Side-chain swaps in a nanobody against an Actinomycetes response regulator

The target was a response regulator from Actinomycetes, possibly a single domain of it.

Target sequence: MTATPGRRLRIIIADDQASVRQGLELLLGALPDFDVVAAAADGRQAVDQVAEHHPDAILLDLHMPVMDGVEATRILTAEHPEVAIVVLTTYFDDASVLDALRGGARSYLTKDADRKDIAHALRAAADGLAVFDPRVHAALLSA

Starting nanobody (VHH), numbered sequentially along the chain: DVQLQASGGGSVQAGGSLRLSCVASQNLSKFFLIGWYRQVPGSQRERVALIAGDNIIYAGSVEGRFTISRDNAKNSIYLQMNNLKPEDSAVYYCRAFNSNSYWGQGTQVTVSS

The predicted pose of the binder on its target:
């Protein structure tokens, strides 16, 4: 289901680094079509916040304490298949990206992605589309 | 093809206990997530307790009162429910999930005050 004009896309941000969370909240909160409804510092908080807030999408770091992003992705896919999962990674060749995609993540971004690209990926994911880095696409084909 | 058969429901007074059982037709190790959900008429199914990978997760309303466990040799999932309250009354469903979701038929739990 695509967002209706005037309707905000409801997003959760999950990342264990407070500066990353704060930066993404500021970036996305400044956009008129986004509503950051919650934030999480670990995968367990992410699972709980999705259940509480029912977002359209979650921007989910892969390497978090308590419950990592791959485990969180698999639980979220099992419990909330309608929520679009966009994963974050520091490295494009992170093996956990492939595991997260296999577990139900819609697409991924590197943490150095342009702010416009982050917003674009979230909008696309909420519409059922995927945004891939070509290097990850090649890894999926070779697997 | 996975079959799950739930049992152990019934009627109890508040403060009582019940033990739910669910027998799977396949080895439980094939599933990432196994557990129990419940539903009252007019509501969506909600999580009660689950084992997902290395994580055990309870709904806040049951934590400390309910215990999920498994017996891989018997392909069985259990829910020990202690100190039951009227708000625990529901149909309880067991679930197994890997990429497809498999549900038991449900077992009614009724707690009278």
């Amino acid at each position: 289901m695509t967002a209706t004009p005037g309707r905000r896309l409801r997003i959760i941000i999950a990342d264990d680094q407070a500066s990353v969370r704060q930066g993404l909240e500021l970036l996305l909160g400044a956009l008129p079509d986004f509503d950051v409804v919650a934030a999480a510092a670990d995968g367990r908080q992410a699972v709980d916040q999705v259940a509480e807030h029912h977002p359209d999408a979650i921007l989910l770091d892969l390497h978090m304490p308590v419950m990592d992003g791959v485990e969180a992705t698999r639980i979220l896919t099992a419990e909330h298949p309608e929520v679009a999962i966009v994963v974050l990674t520091t490295y494009f060749d992170d093996a956990s990206v492939l595991d997260a995609l296999r577990g139900g993540a819609r697409s991924y971004l590197t943490k150095d992605a342009d702010r416009k690209d982050i917003a674009h990926a979230l909008r696309a994911a909420a519409d059922g589309l995927a945004v891939f880095d070509p290097r990850v696409h090649a890894a999926l084909l070779s697997a | 093809d996975v079959q799950l058969q739930a049992s152990g429901g019934g009627s109890v007074q508040a403060g009582g206990s019940l033990r739910l059982s669910c027998v799977a037709s396949q080895n439980l190790s094939k599933f990432f997530l196994i557990g129990w959900y419940r539903q009252v008429p007019g509501s969506q199914r909600e999580r009660v307790a689950l084992i997902a990978g290395d994580n055990i997760i309870y709904a806040g309303s049951v934590e400390g009162r309910f215990t999920i466990s498994r017996d891989n040799a018997k392909n069985s999932i259990y829910l020990q429910m202690n100190n039951l309250k009227p708000e625990d009354s529901a149909v309880y469903y067991c679930r197994a999930f890997n990429s497809n979701s498999y549900w038991g038929q449900g077992t009614q739990v009724t707690v009278s005050s």

All structures and effects reported here were computed predictions, not measurements.

Candidate 1. The first swap was N55H, in the binder's CDR2. In silico, the variant's affinity improved over the starting design. N55 had only packed against target loop residue M67. H55 kept that contact and also packed on and hydrogen-bonded to E71, in a target helix, while binder D54 no longer sat close to the like charge of E71. An imidazole offers both a flat packing face and a donor for a carboxylate, which probably suited this spot. This variant became the incumbent, the design to beat.

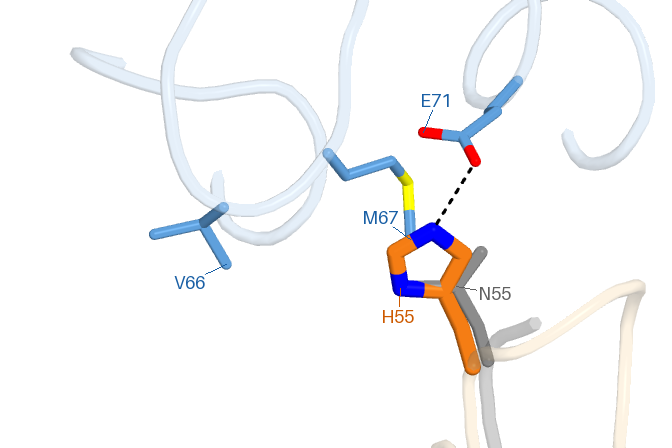
N55H beside target V66, M67 and E71, with the old side chain gray, the new one orange and target residues blue. The close-ups each come from a single predicted structure, whose polar contacts are dashed; only those that persist from model to model count as bonds in the text.

Candidate 2. H55F in CDR2 was paired with N98Y in CDR3. Predicted binding trailed the incumbent's by a wide margin. F55 packed against target V66, M67 and E71, but a phenyl ring cannot supply the hydrogen bond that H55 had made to E71. Binder position 98 only grazed target R74, before and after. The lost bond was a plausible cause, though the two swaps were not separated.

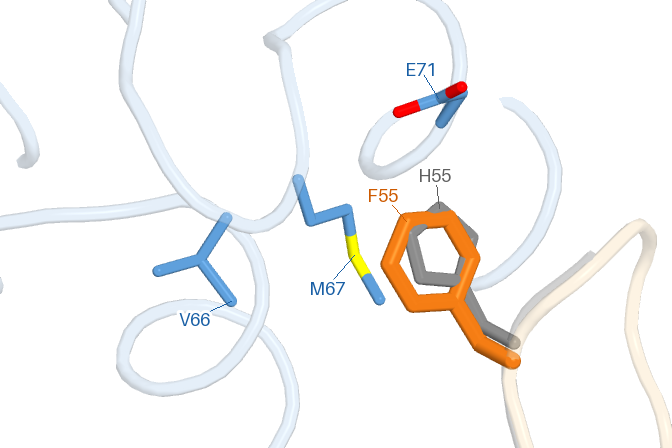
H55F with target V66, M67 and E71.

Candidate 3. F32D, in CDR1, was predicted to make the nanobody bind much worse. F32 had rested against target R74 and I75, and the variant could not be placed on the target with confidence. Although aspartate can pair with arginine, the result suggested that this helical patch needed a broad nonpolar surface more than a countercharge.

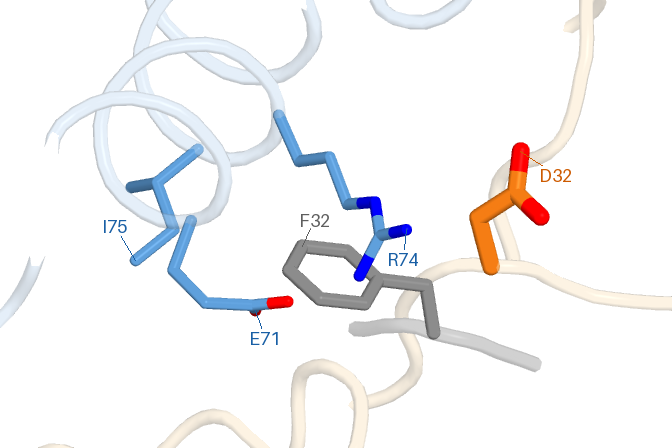
F32D with target E71, R74 and I75.

Candidate 4. With H55S in CDR2, computed affinity declined relative to the incumbent. S55 still hydrogen-bonded to target E71, and the backbone at binder positions 54 and 55 added bonds to the same residue. However, the packing of H55 against target M67 and E71 was gone. Extra hydrogen bonds apparently did not make up for the missing ring.

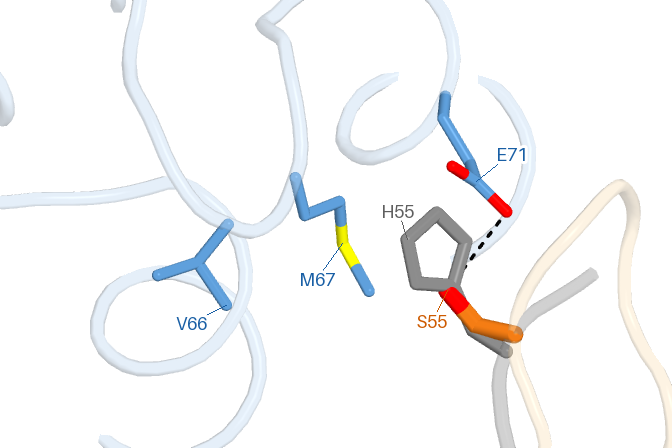
H55S with target V66, M67 and E71.

Candidate 5. I57N in CDR2 was combined with R95I in CDR3. Modelled binding fell far behind the incumbent's, and no reliable complex emerged. I57 had packed on target R44, and R95 had hydrogen-bonded to the backbone of target A78. One swap made a nonpolar contact polar and the other removed a donor, so either could have been responsible.

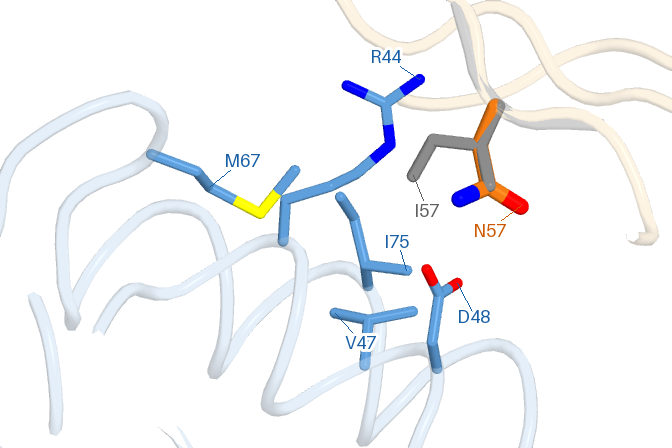
I57N laid onto the earlier design's pose, with target R44, V47, D48, M67 and I75.

Candidate 6. Two CDR2 swaps, H55G and I57D, were predicted to make the nanobody bind far more weakly. Its position on the target became uncertain. Glycine removed the side chain that had engaged target M67 and E71, while aspartate replaced the hydrocarbon lying against target R44. The possibility of a charge pair with R44 did not rescue the combination, and the damage could not be assigned to one swap.

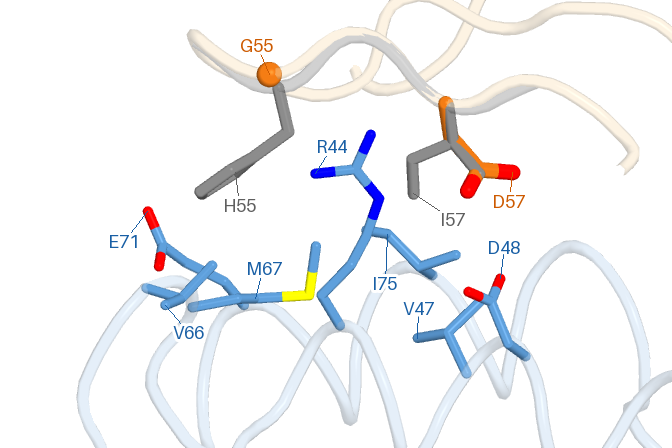
H55G and I57D laid onto the earlier design's pose, with target R44, V47, M67, E71 and I75.

Candidate 7. In silico, the CDR3 swap F97L lowered affinity sharply relative to the incumbent. F97 had packed on target A78, and with leucine the model found no dependable pose. Hydrophobicity alone was evidently insufficient. The small alanine leaves a shallow surface on its helix, which a flat ring may cover better than a branched chain.

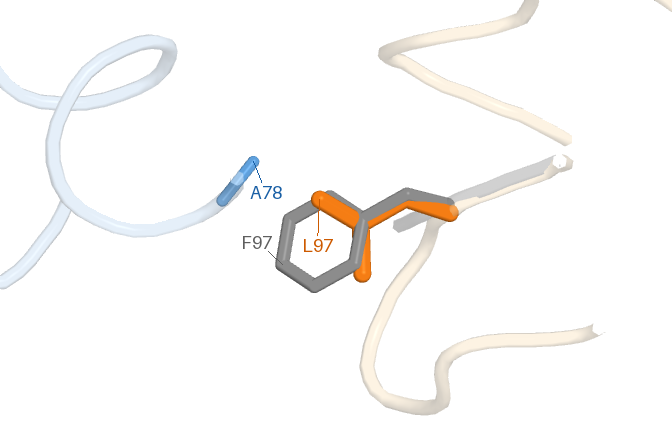
F97L laid onto the earlier design's pose, with target A78.

Candidate 8. F32I in CDR1 came together with L50I in CDR2. Predicted binding lagged far behind the incumbent's, with no trustworthy arrangement of the two chains. F32 had packed on target R74 and I75, and L50 on target E79. Both swaps preserved nonpolar character while introducing a branch next to the backbone, which pointed to shape as the problem without showing at which position.

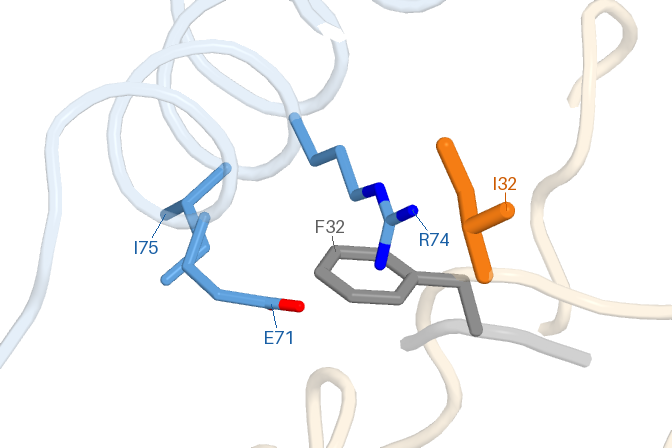
F32I with target E71, R74 and I75.

Candidate 9. L50Y, in CDR2, was expected from the model to make the nanobody bind worse. L50 had packed on target E79, whereas Y50 reached both I75 and E79. Binder L33 and Y37 also gained packing on E79, and binder R95 formed a salt bridge with it. These added contacts did not explain the decline.

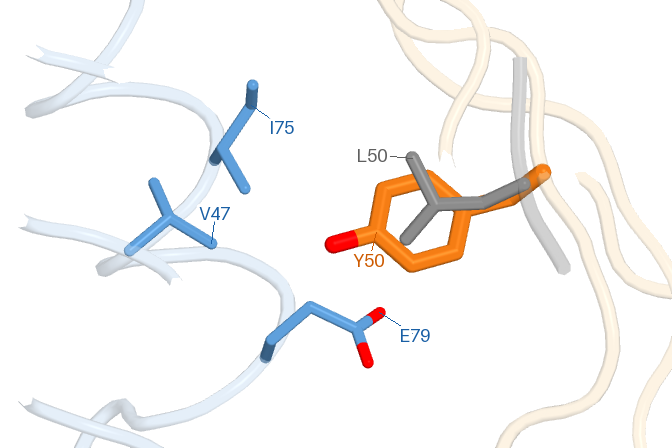
L50Y with target V47, I75 and E79.

Candidate 10. With F32Y in CDR1 and I56F in CDR2, computed affinity dropped below the incumbent's. Y32 kept the packing on target R74 but lost that on I75. The backbone of binder I56 had hydrogen-bonded to target R44, which F56 merely brushed. Each position gave up an interaction, so either loss might have contributed.

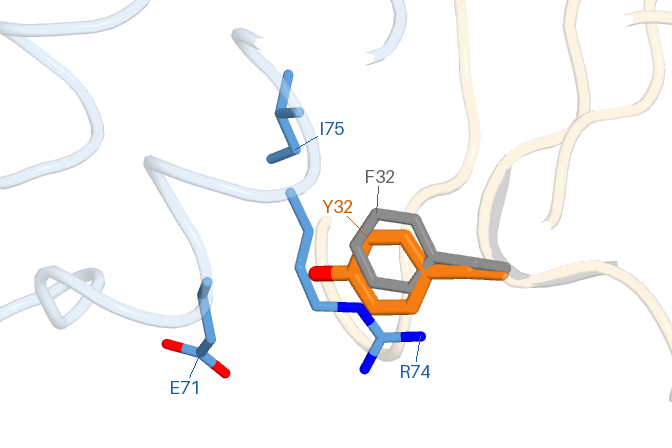
F32Y with target E71, R74 and I75.

Candidate 11. F32I was tried alone, and its modelled binding fell well short of the incumbent's. The CDR1 ring that had covered target R74 and I75 was gone, and the binding mode was again unresolved. This swap was therefore enough to account for the large loss in candidate 8, leaving the effect of L50I unknown. Together with F32D, it suggested that the patch favored the size and flatness of phenylalanine.

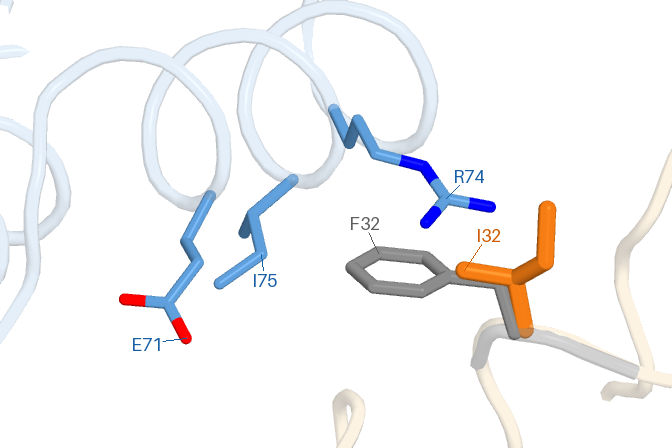
F32I laid onto the earlier design's pose, with target E71, R74 and I75.

Candidate 12. H55Y and I57L, both in CDR2, were predicted to make the nanobody bind much less well. Y55 packed on target V66, M67 and E71 and hydrogen-bonded to the V66 backbone, but the histidine's bond to E71 disappeared. L57 kept the contact with target R44 and added I75. As in candidate 2, a larger ring at 55 accompanied loss of the E71 bond, a possible cause that the second swap again confounded.

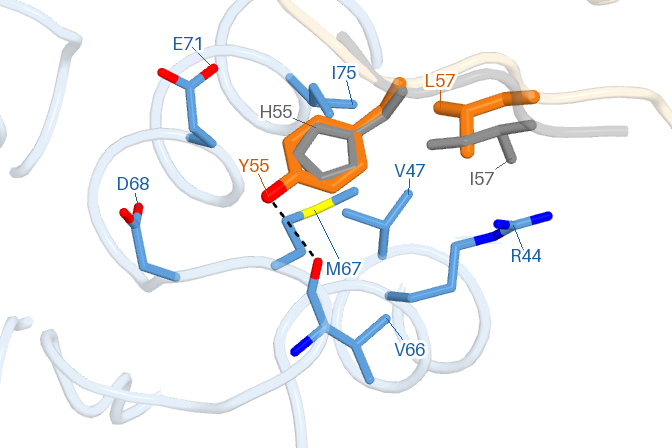
H55Y and I57L with target R44, V66, M67, E71 and I75.

Candidate 13. G53N in CDR2 was paired with S99N in CDR3. In silico, affinity rose above the incumbent's. G53 had made no persistent contact with the target, whereas N53 hydrogen-bonded to target E71, giving that carboxylate a neutral amide donor. Binder position 99 had no lasting target contact in either form. The new bond was the likelier explanation, although this pair alone could not establish it. Both swaps were carried forward in the new incumbent.

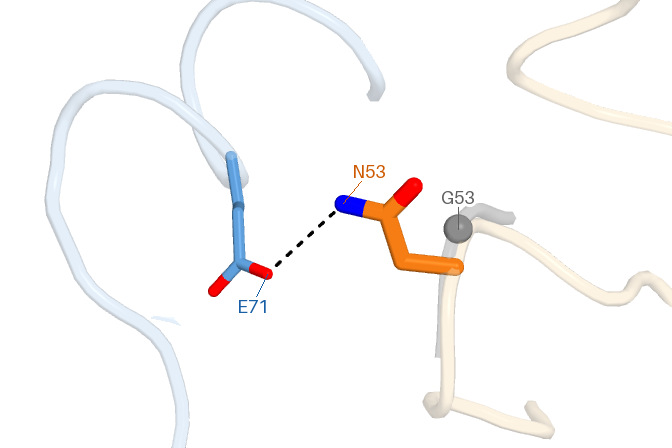
G53N with target E71.

Candidate 14. Predicted binding by the CDR3 variant R95L was far weaker than the incumbent's. R95 had both packed on target A78 and hydrogen-bonded to its backbone, and without it no convincing complex was obtained. Leucine is shorter and has no side-chain donor, so it presumably could not replace that polar anchor.

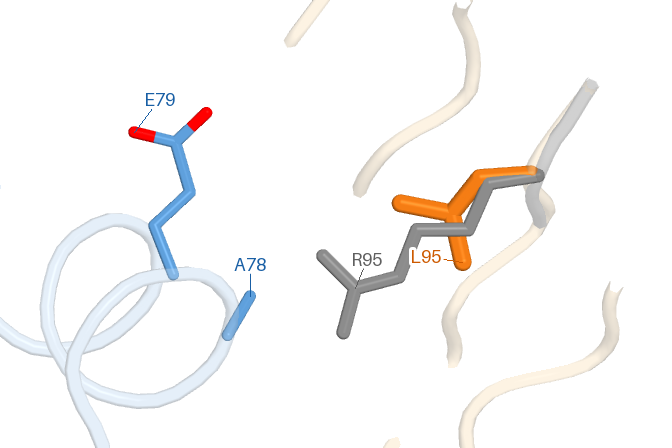
R95L laid onto the earlier design's pose, with target A78 and E79.

Candidate 15. L50E, in CDR2, was computed to make the nanobody bind much worse. In the current incumbent, L50 only lightly touched target I75 and E79, yet the variant had no well-defined pose. A carboxylate here would lie near both a nonpolar side chain and another acid, so poor solvation and repulsion from E79 were reasonable explanations.

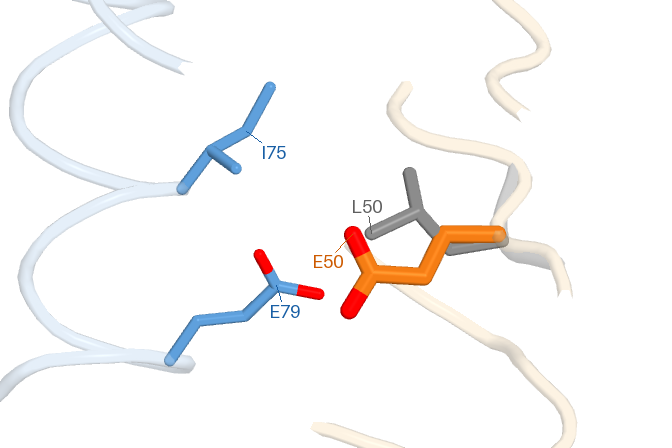
L50E laid onto the earlier design's pose, with target I75 and E79.

Candidate 16. With R95N in CDR3, modelled affinity declined steeply from the incumbent's, and the nanobody could not be positioned reliably. Asparagine can donate hydrogen bonds, but is probably too short to reach the target A78 backbone as R95 had. It also lacks a positive charge to complement nearby target E79. Read with R95L, this suggested a need for arginine's reach, its charge, or both.

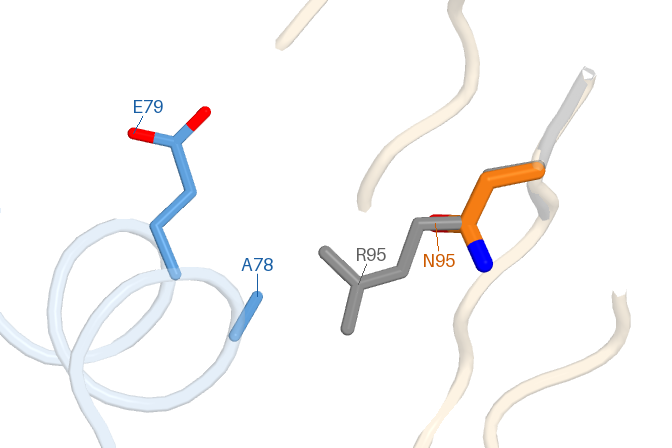
R95N laid onto the earlier design's pose, with target A78 and E79.

Candidate 17. N99S restored the original CDR3 residue, and predicted binding resembled the incumbent's. Neither side chain made a sustained contact with the target. Because this variant retained N53, it indicated that G53N had supplied the gain in candidate 13. The incumbent stayed as it was, with N99.

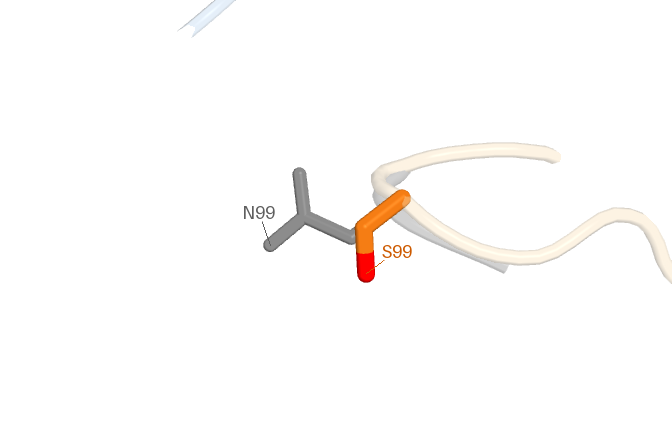
N99S, with no target residue close enough to be drawn.

Candidate 18. F97Y, in CDR3, was predicted to make the nanobody bind better. Y97 packed on target A78 just as F97 had, retaining the aromatic face that leucine lacked. No new contact was seen for the hydroxyl, so the reason for the gain remained unclear. The swap was kept.

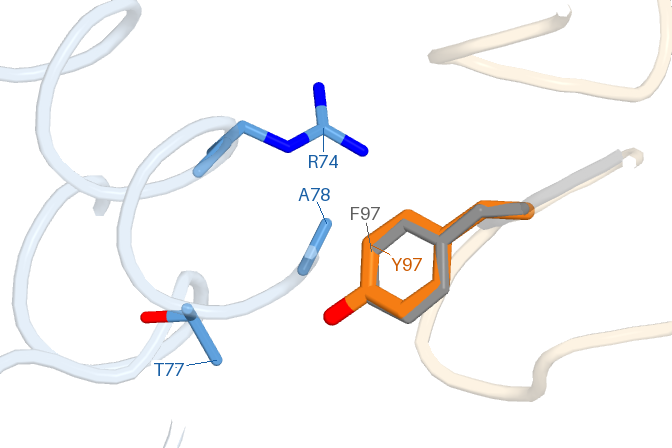
F97Y with target R74, T77 and A78.

Candidate 18 was the best design overall, carrying G53N, N55H, F97Y and S99N. Its interface was modelled with confidence, and its predicted binding was far better than that of the starting nanobody.

Final sequence: DVQLQASGGGSVQAGGSLRLSCVASQNLSKFFLIGWYRQVPGSQRERVALIANDHIIYAGSVEGRFTISRDNAKNSIYLQMNNLKPEDSAVYYCRAYNNNSYWGQGTQVTVSS

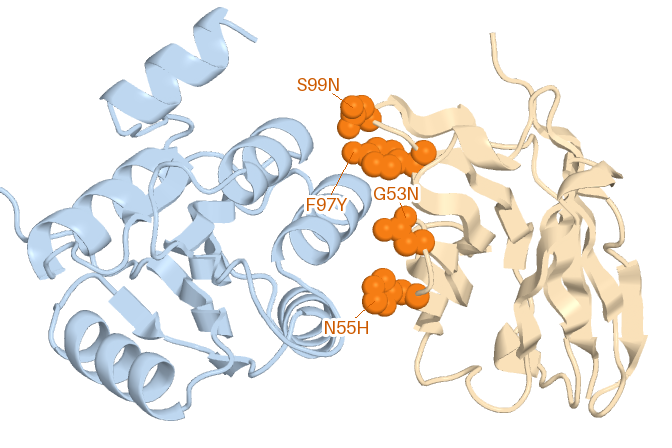
The whole final complex, with the target pale blue, the binder pale orange and the side chains that differ from the start as orange spheres.

The predictions favored a binder that covered the target's helical surface from E71 to E79, along with R44 and loop residue M67. Target E71 was best served by donors at binder positions 53 and 55: an asparagine, and a histidine that also packed on M67. The target's R74 and I75 patch favored phenylalanine at binder 32. Target A78 favored an aromatic ring at binder 97, preferably tyrosine, and arginine at binder 95 to bond to its backbone.

Other contacts in the final model were not tested individually. Binder framework residues Y37 and R47 held target E79 through a hydrogen bond and a salt bridge, respectively. Binder A52 packed on target I75, binder I57 packed on target R44, and binder N98 hydrogen-bonded to target R74.

On the binder, the predictions argued against replacing the rings at 32 or 97 with aliphatic side chains, shortening R95, shrinking H55, placing an acid at 32 or 50, or enlarging L50 to tyrosine. Larger rings at 55 and changes at 57 also fared poorly, though only in paired swaps. Position 99 accepted serine or asparagine. Added contacts alone were an unreliable guide, and the predictions favored changes that preserved the existing packing and hydrogen bonds.